# Designing a minibinder against a chagasin-domain protein

The target is a proteinase inhibitor I42 chagasin domain-containing protein from Actinomycetes.

Target sequence: MKTATRLTASLALGMALAATTAAVPGDATAAPHPHQIRAARSVTLTNADDGRTVTVARGDTVTVKLTGIRDQGVRWAWSEPAATAPGVLRRSRGGTSPDGGASAVFRAVGRGTSDVTAYRRCVAAPGHVCPRIVIRWRAAVVVK

Starting binder sequence: MLVLIYKEDGDYYLEYIDDNGKLRGIIRITKDGTAYITKDYGLTEEEIEEMFEIYRKYFPNDPLNVTFKVED

Here is the predicted structure of the unmutated complex.
């Protein structure tokens, strides 16, 4: 019941504990420790990121989420996003949705640069004619 | 016809491809709305106007100054 807590005992040990060891600044070389378990970072790119360049590290993920476009009863549908350099970015998931959206998840697997591209096209409703227009979305991903 | 549209360094590019799959030309529209013909393999005035109409329709919040300079 006492919050006092038996602390840490024996702080005499505290000298050893002084955490001095814990406070000893590890050498700067600790960063490249081979057992480092860094949480993979995730970057999400959307329609507005067309023309952007992003930088990630190997093991990171890049998620592309493109929203379909509806304009006065005409729908625009995206193709599934694709990487131009699969040795740099490997797609692990992808697909399209009935509302014209598309998405994909890529894993950064090798150093270098890959584009991610997708294309949108008009989807004709019955009795309607679509313009023959293709619009590209592209982002560059640099993997260090 | 097919018009392929993409963005590069903030500029829009429109490529006009005829029904035979032949590239007829490419227009670049800058961020400030200036249009340049960057490739011309036989673009007609009608084809150019059609590309401008497509740009205005599908990118209504982006500028286009109708006066363009013919490079060459």
């Amino acid at each position: 019941m006492k919050t006092a807590t038996r602390l840490t005992a024996s702080l005499a040990l505290g000298m050893a504990l002084a955490a001095t060891t814990a406070a000893v600044p590890g050498d700067a070389t600790a960063a490249p420790h081979p057992h480092q378990i860094r949480a993979a970072r995730s970057v999400t790119l959307t329609n507005a990121d067309d023309g952007r360049t992003v930088t990630v590290a190997r093991g990171d993920t890049v998620t592309v989420k493109l929203t379909g476009i509806r304009d006065q009863g005409v729908r625009w549908a995206w193709s599934e996003p694709a990487a131009t350099a699969p040795g740099v970015l490997r797609r692990s998931r992808g697909g399209t949705s009935p509302d014209g959206g598309a998405s994909a998840v890529f894993r950064a697997v090798g150093r270098g640069t890959s584009d991610v591209t997708a294309y949108r096209r008009c989807v004709a409703a019955p009795g309607h004619v679509c313009p023959r227009i293709v619009i590209r979305w592209r982002a560059a991903v640099v993997v260090k | 016809m097919l018009v392929l549209i993409y963005k590069e360094d903030g500029d829009y590019y429109l490529e006009y491809i005829d029904d035979n799959g032949k590239l007829r030309g490419i227009i670049r529209i800058t961020k400030d709305g200036t249009a340049y013909i960057t490739k011309d393999y036989g673009l007609t005035e009608e084809e150019i106007e059609e590309m401008f109409e497509i740009y205005r329709k599908y990118f209504p919040n982006d500028p286009l100054n109708v006066t363009f300079k013919v490079e060459d």

Every structure and outcome here is a computed prediction, and nothing has been measured.

## Round 1

Problem: The starting binder is our template. What follows from p.Leu2Asp + p.Val3Tyr + p.Leu4Ala + p.Ile54Leu, in its first strand and first helix?

Solution: The modelled interaction gets much weaker, and the template stays. In the template, Leu2 rests against target Arg132, Ile133 and Val134, while Val3 forms backbone hydrogen bonds with Arg132 and Val134. Binder Leu4 meets target Tyr119 and Val134, and binder Ile54 meets target Ile133. The mutant cannot be placed reliably, perhaps because aspartate and alanine remove nonpolar surface.

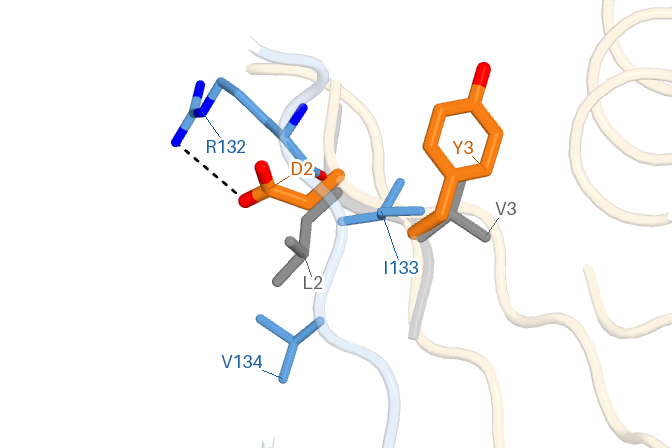
Binder p.Val3Tyr + p.Leu2Asp, with old side chains gray and new ones orange, beside target Arg132, Ile133 and Val134 in blue. These views use one predicted model apiece and draw its polar contacts as dashes; some don't hold up in repeat predictions, and the text doesn't count them.

## Round 2

Problem: How does the binder fare with p.Met1Phe + p.Leu4Glu + p.Tyr6Arg + p.Ile54Val?

Solution: It is far less likely to bind, by the model, and has no dependable docking position. Glutamate brings charge to the nonpolar contact made by binder Leu4. Binder Tyr6 lies against target Arg136, which an arginine could repel. Either change might hurt, but neither is separated from the other mutations.

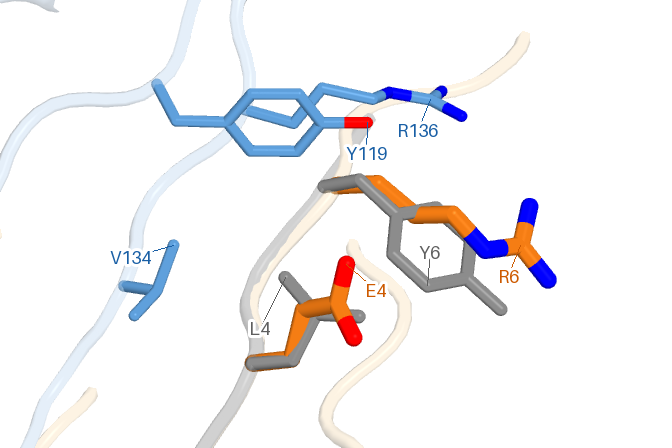
Binder p.Leu4Glu + p.Tyr6Arg, overlaid on the template's pose, with target Tyr119, Val134 and Arg136.

## Round 3

Problem: What about p.Asn20Asp + p.Asp40Asn + p.Phe52Leu, in a binder loop, the fourth strand and the first helix?

Solution: The combination is predicted to be helpful and becomes the template. None of these positions touches the target consistently, before or after. Relocating a negative charge and shrinking a nonpolar side chain might suit the binder's own fold, but the contacts do not explain the gain.

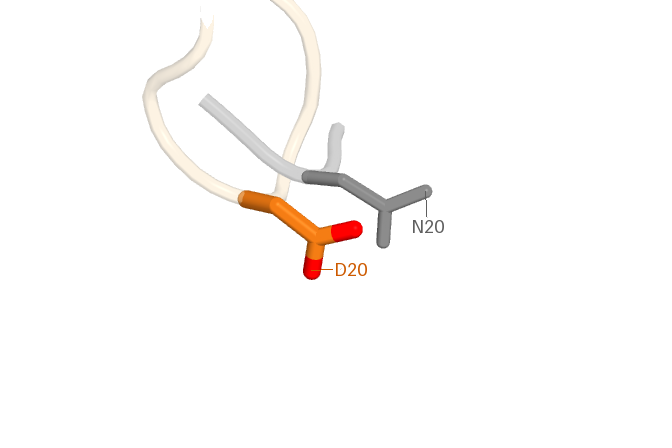
Binder p.Asn20Asp, with no target residue near enough to draw.

## Round 4

Problem: Suppose the binder now takes p.Glu8Asp + p.Met51Leu + p.Tyr55Phe + p.Val66Met. Which way does the prediction move?

Solution: This design is expected to be a stronger binder, and all four mutations are carried forward. On the binder's first strand, Glu8 forms salt bridges with target Arg136 and Arg138, whereas the shorter Asp8 reaches only Arg138. Binder Leu2 also loses touch with target Val134. The other mutated positions make no lasting target contact, so the source of the improvement is unclear.

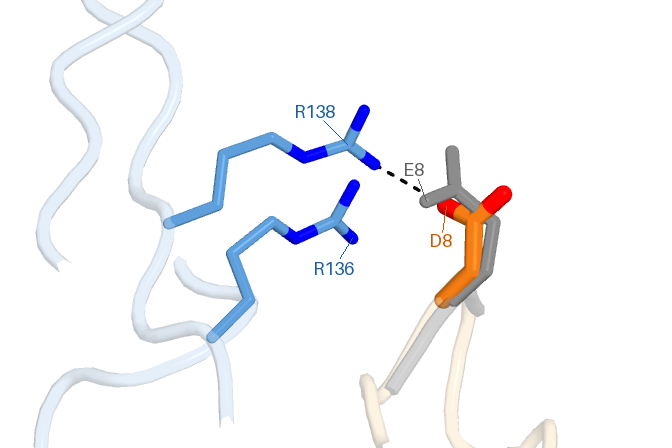
Binder p.Glu8Asp beside target Arg136 and Arg138.

## Round 5

Problem: What happens when strand and helix change together through p.Leu2Tyr + p.Ile5Asp + p.Lys57Arg + p.Tyr58Glu?

Solution: Predicted binding falls sharply, and no convincing complex emerges. In the template, Ile5 nestles against target Ile133 and Ile135. From the helix, binder Tyr58 meets target Trp76 and Ile133, and binder Lys57 contacts target Gln72. Acids at positions 5 and 58 would face a greasy patch, where shedding their surrounding water is probably costly.

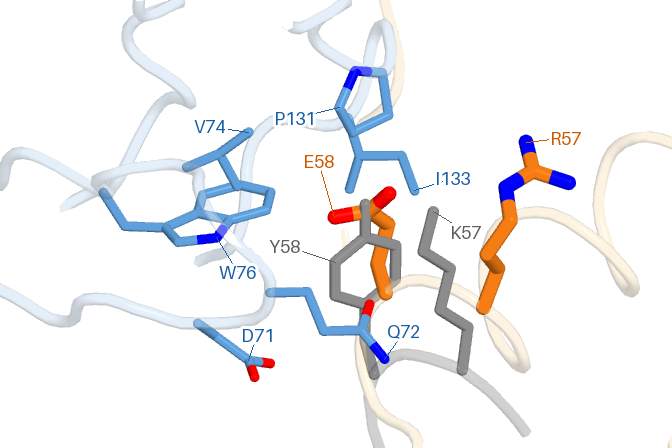
Binder p.Tyr58Glu + p.Lys57Arg among target residues including Gln72, Trp76 and Ile133.

## Round 6

Problem: What would you expect from p.Leu4Glu + p.Ile5Val + p.Tyr6Ser + p.Ile54Tyr?

Solution: These mutations are predicted to be very harmful, leaving the binder's placement uncertain. Three consecutive strand residues that lie against target Tyr119 and the stretch from Ile133 to Arg136 become charged or smaller. Binder Tyr54 might also crowd target Ile133. The blame cannot be divided among them.

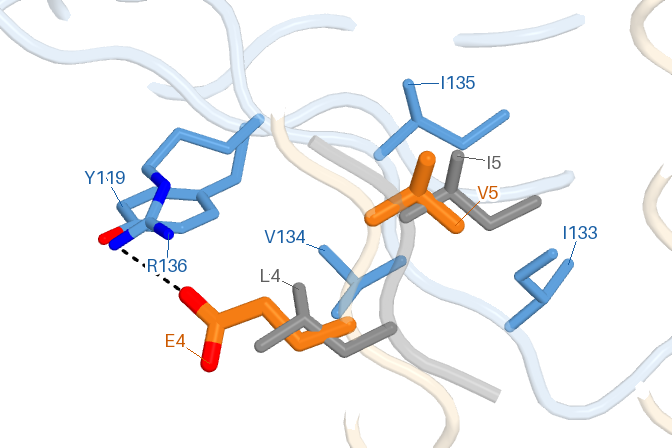
Binder p.Ile5Val + p.Leu4Glu with target Tyr119 and Ile133 through Arg136.

## Round 7

Problem: How does the single loop mutation p.Asp62Ser affect the binder?

Solution: The modelled interaction gets stronger, so Ser62 joins the template. Neither aspartate nor serine keeps up a contact with the target here. The gain belongs to this mutation, though its mechanism is unknown. One possibility is that a small, neutral, polar side chain suits the loop better.

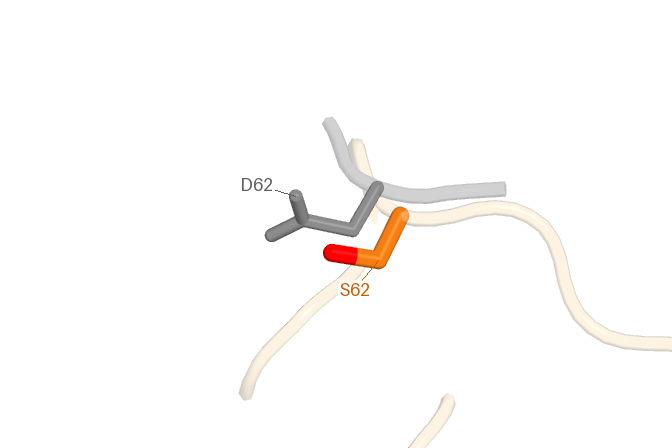
Binder p.Asp62Ser, with no target residue close enough to appear.

## Round 8

Problem: Back on the first strand, what comes of p.Leu2Ala + p.Leu4Phe + p.Asp8Val?

Solution: The result is expected to be a much weaker binder and is set aside. In the current template, Asp8 pairs with both Arg136 and Arg138 of the target, but valine only grazes Arg136. Binder Ala2 still meets target Arg132, and binder Phe4 keeps leucine's partners while adding target Arg136. Binder Lys7 even gains contact with target Asp50. The lost salt bridges may outweigh these additions.

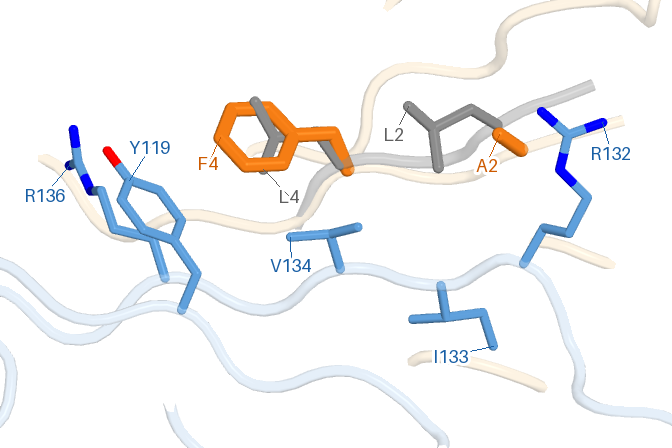
Binder p.Leu4Phe + p.Leu2Ala near target Tyr119, Arg132, Val134 and Arg136.

## Round 9

Problem: Where does p.Met1Asp + p.Asp8Glu + p.Phe59Trp leave the design?

Solution: By the model, it is much less likely to bind. Yet binder Glu8 retains the salt bridges, binder Trp59 sits against target Ile135 as Phe59 does, and position 1 still brushes target Arg132. Binder Tyr58 gains contact with target Pro131. These contacts do not account for the drop, although tryptophan's bulk and the new terminal charge are candidates.

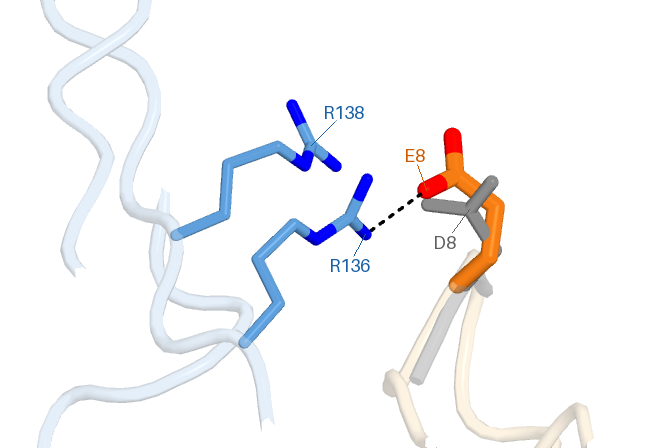
Binder p.Asp8Glu with target Arg136 and Arg138.

## Round 10

Problem: How does p.Leu4Asn + p.Ile5Val + p.Asp8Glu + p.Tyr58Arg compare with the template?

Solution: The computed interaction is far weaker, with no trustworthy arrangement of the two chains. Binder position 4 turns polar opposite target Tyr119 and Val134, position 5 shrinks, and position 58 gains charge beside target Trp76 and Ile133. A combined loss of hydrophobic packing is a reasonable reading.

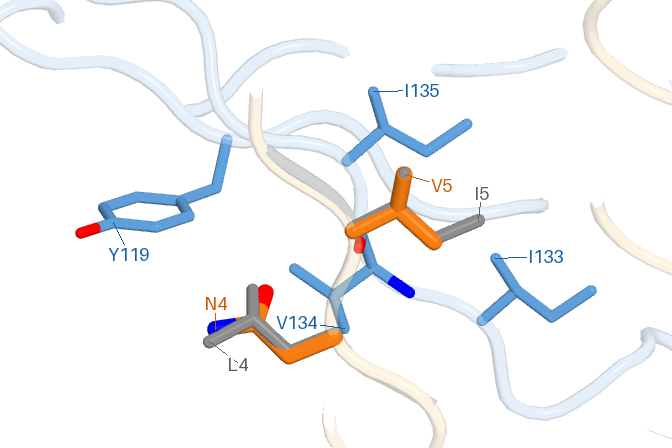
Binder p.Ile5Val + p.Leu4Asn, superimposed on the template's pose, with target Tyr119, Ile133, Val134 and Ile135.

## Round 11

Problem: Consider p.Tyr6Gln + p.Lys7Arg + p.Asp8Leu + p.Phe59Trp. What is the effect?

Solution: The set is predicted to be strongly harmful. Binder Gln6 stays against target Arg136 and adds a hydrogen bond to it. However, binder Arg7 loses lysine's backbone hydrogen bond to that residue and merely skims target Asp50. Binder Leu8 touches target Arg138 but cannot form a salt bridge. Lost charge pairing is again a suspect, as is Trp59, shared with round 9.

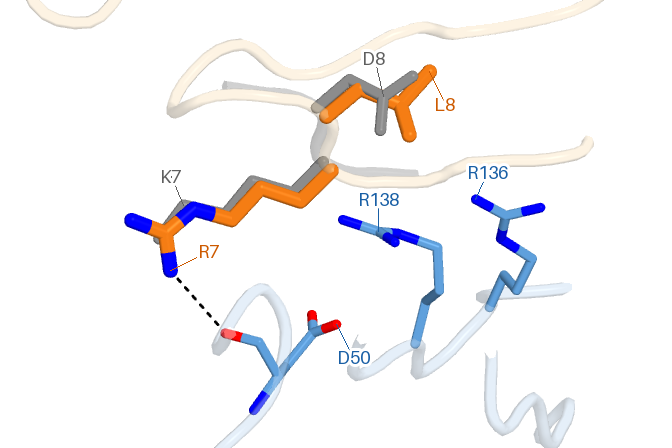
Binder p.Asp8Leu + p.Lys7Arg near target Asp50, Arg136 and Arg138.

## Round 12

Problem: All the incoming side chains in p.Leu4Met + p.Ile5Leu + p.Lys7Met are nonpolar. How do they fare?

Solution: The modelled interaction weakens greatly, and the binder shifts on the target. Binder Met4 retains leucine's partners, while Met7 keeps its backbone bond and meets target Asp50. Binder Leu5 preserves backbone pairing with target Val134 and Arg136 but loses Ile133. Binder Tyr58 also replaces Phe59 against target Ile135. Isoleucine's branching may therefore matter at position 5, though it is not tested alone.

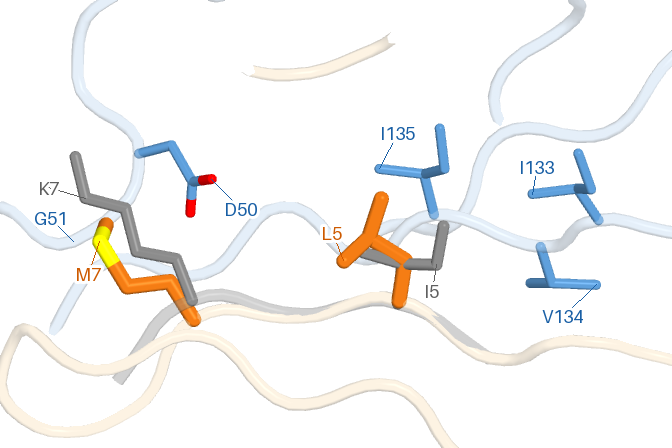
Binder p.Ile5Leu + p.Lys7Met with target Asp50, Gly51 and Ile133 through Ile135.

## Round 13

Problem: What does p.Tyr12Arg + p.Leu52Phe + p.Phe59Met + p.Met66Val do, with every change outside the first strand?

Solution: Binding becomes far less likely in the model. Binder Phe59 lies against target Ile135, which the flexible methionine hardly reaches. Binder Asp8 loses its bridge to target Arg136, although binder Lys7 gains packing and a hydrogen bond with target Asp50. Losing the ring may matter, but the other mutations, two of them reversions, could act through the fold without steadily touching the target.

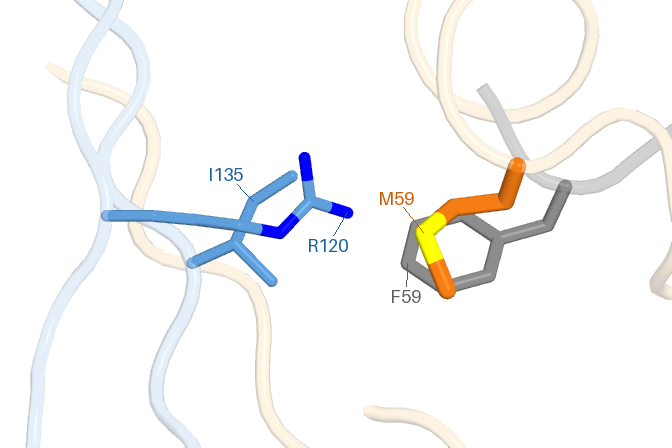
Binder p.Phe59Met beside target Arg120 and Ile135.

## Round 14

Problem: What is the effect of p.Ile5Lys alone?

Solution: The mutant is expected to be a far weaker binder, and its position on the target is unresolved. Binder Ile5 combines backbone pairing with side-chain contact against target Ile133 and Ile135. Lysine would probably bury a charge there without a partner. This time the loss can be assigned to position 5 itself.

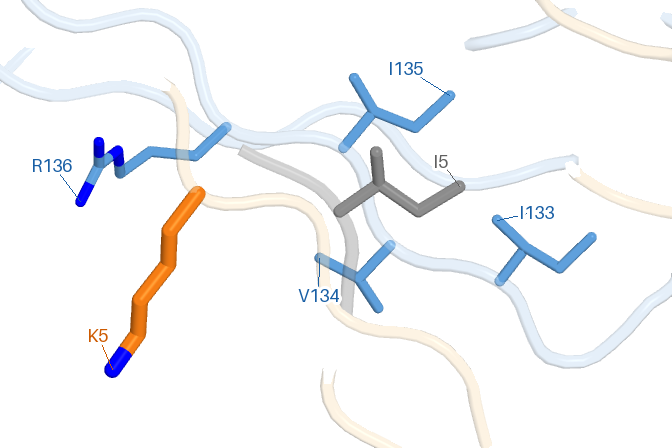
Binder p.Ile5Lys, placed on the template's pose, with target Ile133 through Arg136.

## Round 15

Problem: Now put lysine one position earlier, with p.Leu4Lys. What do you predict?

Solution: The modelled interaction gets weaker, though less drastically than in round 14. Binder Leu4 covers target Tyr119 and Val134, whereas lysine loses the tyrosine and scarcely meets the valine. Neighbouring side chains point to opposite faces of a strand, so lysine may escape toward water more easily here, at the price of packing.

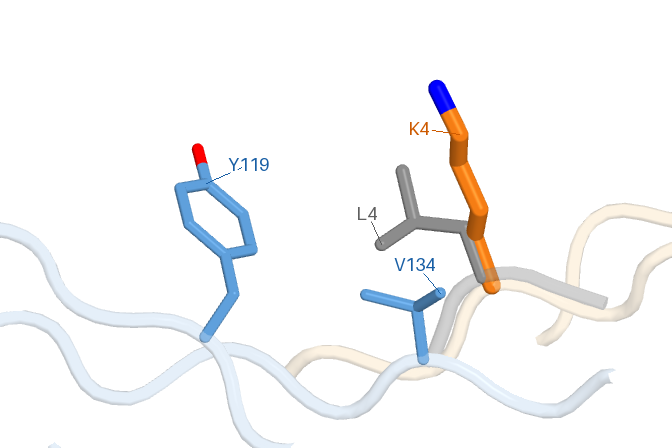
Binder p.Leu4Lys opposite target Tyr119 and Val134.

## Round 16

Problem: In the binder's first helix, what does p.Ile54Met bring?

Solution: It is predicted to be harmless but offers no clear gain, so the template keeps Ile54. Both side chains rest on target Ile133, suggesting some freedom of nonpolar shape. Elsewhere, binder Leu2 and Tyr58 pick up target Val134 and Pro131 respectively, while binder Asp8 gives up its bridge to target Arg136.

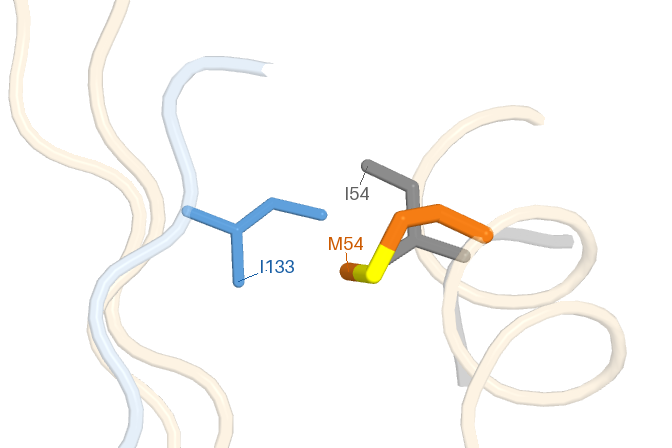
Binder p.Ile54Met next to target Ile133.

## Round 17

Problem: How does the design respond to p.Val3Tyr + p.Ile5Phe + p.Tyr6Asp?

Solution: The model makes binding much less likely and finds no reliable fit. Binder Val3 and Ile5 pair their backbones with the target, and both have the branched shape that favors strands. Larger aromatic rings may disturb that pairing. Any attraction between binder Asp6 and target Arg136, tyrosine's former partner, does not rescue the combination.

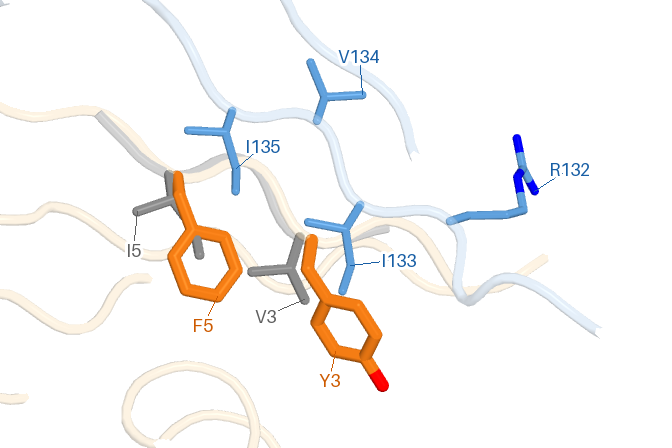
Binder p.Ile5Phe + p.Val3Tyr alongside target Arg132 through Ile135.

## Round 18

Problem: What results from p.Met1Lys + p.Ile5Met + p.Lys7Pro?

Solution: Together they are predicted to be severely harmful, and no bound position can be assigned with confidence. Binder Lys7 makes a backbone hydrogen bond to target Arg136. Proline lacks an amide hydrogen and restricts the backbone, so it could distort this strand. Methionine may also fit target Ile133 and Ile135 less snugly than binder Ile5 does.

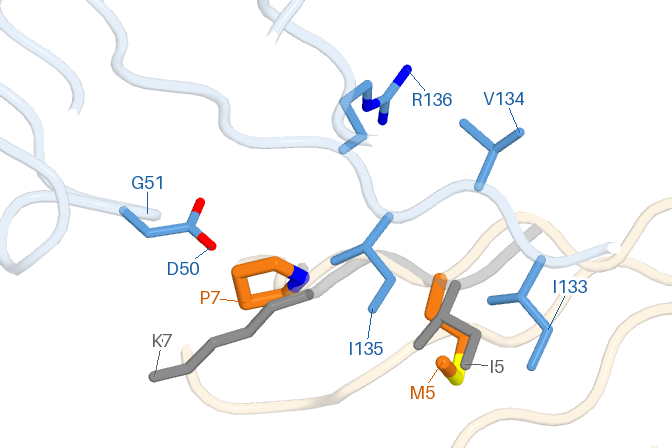
Binder p.Ile5Met + p.Lys7Pro with target Asp50, Gly51 and Ile133 through Arg136.

## What the target wants

The best design is the template from round 7, which is predicted to bind far better than the starting binder. It carries p.Glu8Asp + p.Asn20Asp + p.Asp40Asn + p.Met51Leu + p.Phe52Leu + p.Tyr55Phe + p.Asp62Ser + p.Val66Met, and its interface is modelled with confidence.

Final binder sequence: MLVLIYKDDGDYYLEYIDDDGKLRGIIRITKDGTAYITKNYGLTEEEIEELLEIFRKYFPNSPLNMTFKVED

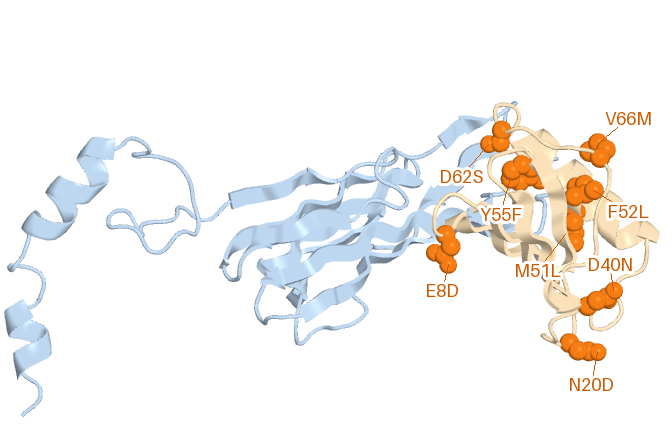
The final complex, with the target pale blue, the binder pale orange and side chains that differ from the start as orange spheres.

The predictions favor a binder strand running along target Arg132 to Arg136, held by backbone hydrogen bonds from binder positions 3, 5 and 7. They favor isoleucine at position 5 against target Ile133 and Ile135, and a nonpolar residue such as leucine at position 4 against target Tyr119 and Val134. Binder Leu2 and Tyr6 flank these, resting on target Arg132 and Arg136 respectively. An acid at position 8, aspartate in the best design, complements target Arg136 and Arg138.

Beyond the strand, the favored designs keep aromatic Tyr58 and Phe59 over the target's Trp76, Ile133 and Ile135, while binder position 54 accepts isoleucine or methionine. Apart from Asp8, every retained mutation lies outside the steady contacts, so the rest of the fold is worth varying too.

The predictions argue most directly against lysine at binder positions 4 and 5. With less certainty, because the mutations come in groups, they also disfavor acids at those positions, a reshaped side chain at 5, proline at 7, a nonpolar residue at 8, charge at 58 and replacement of Phe59.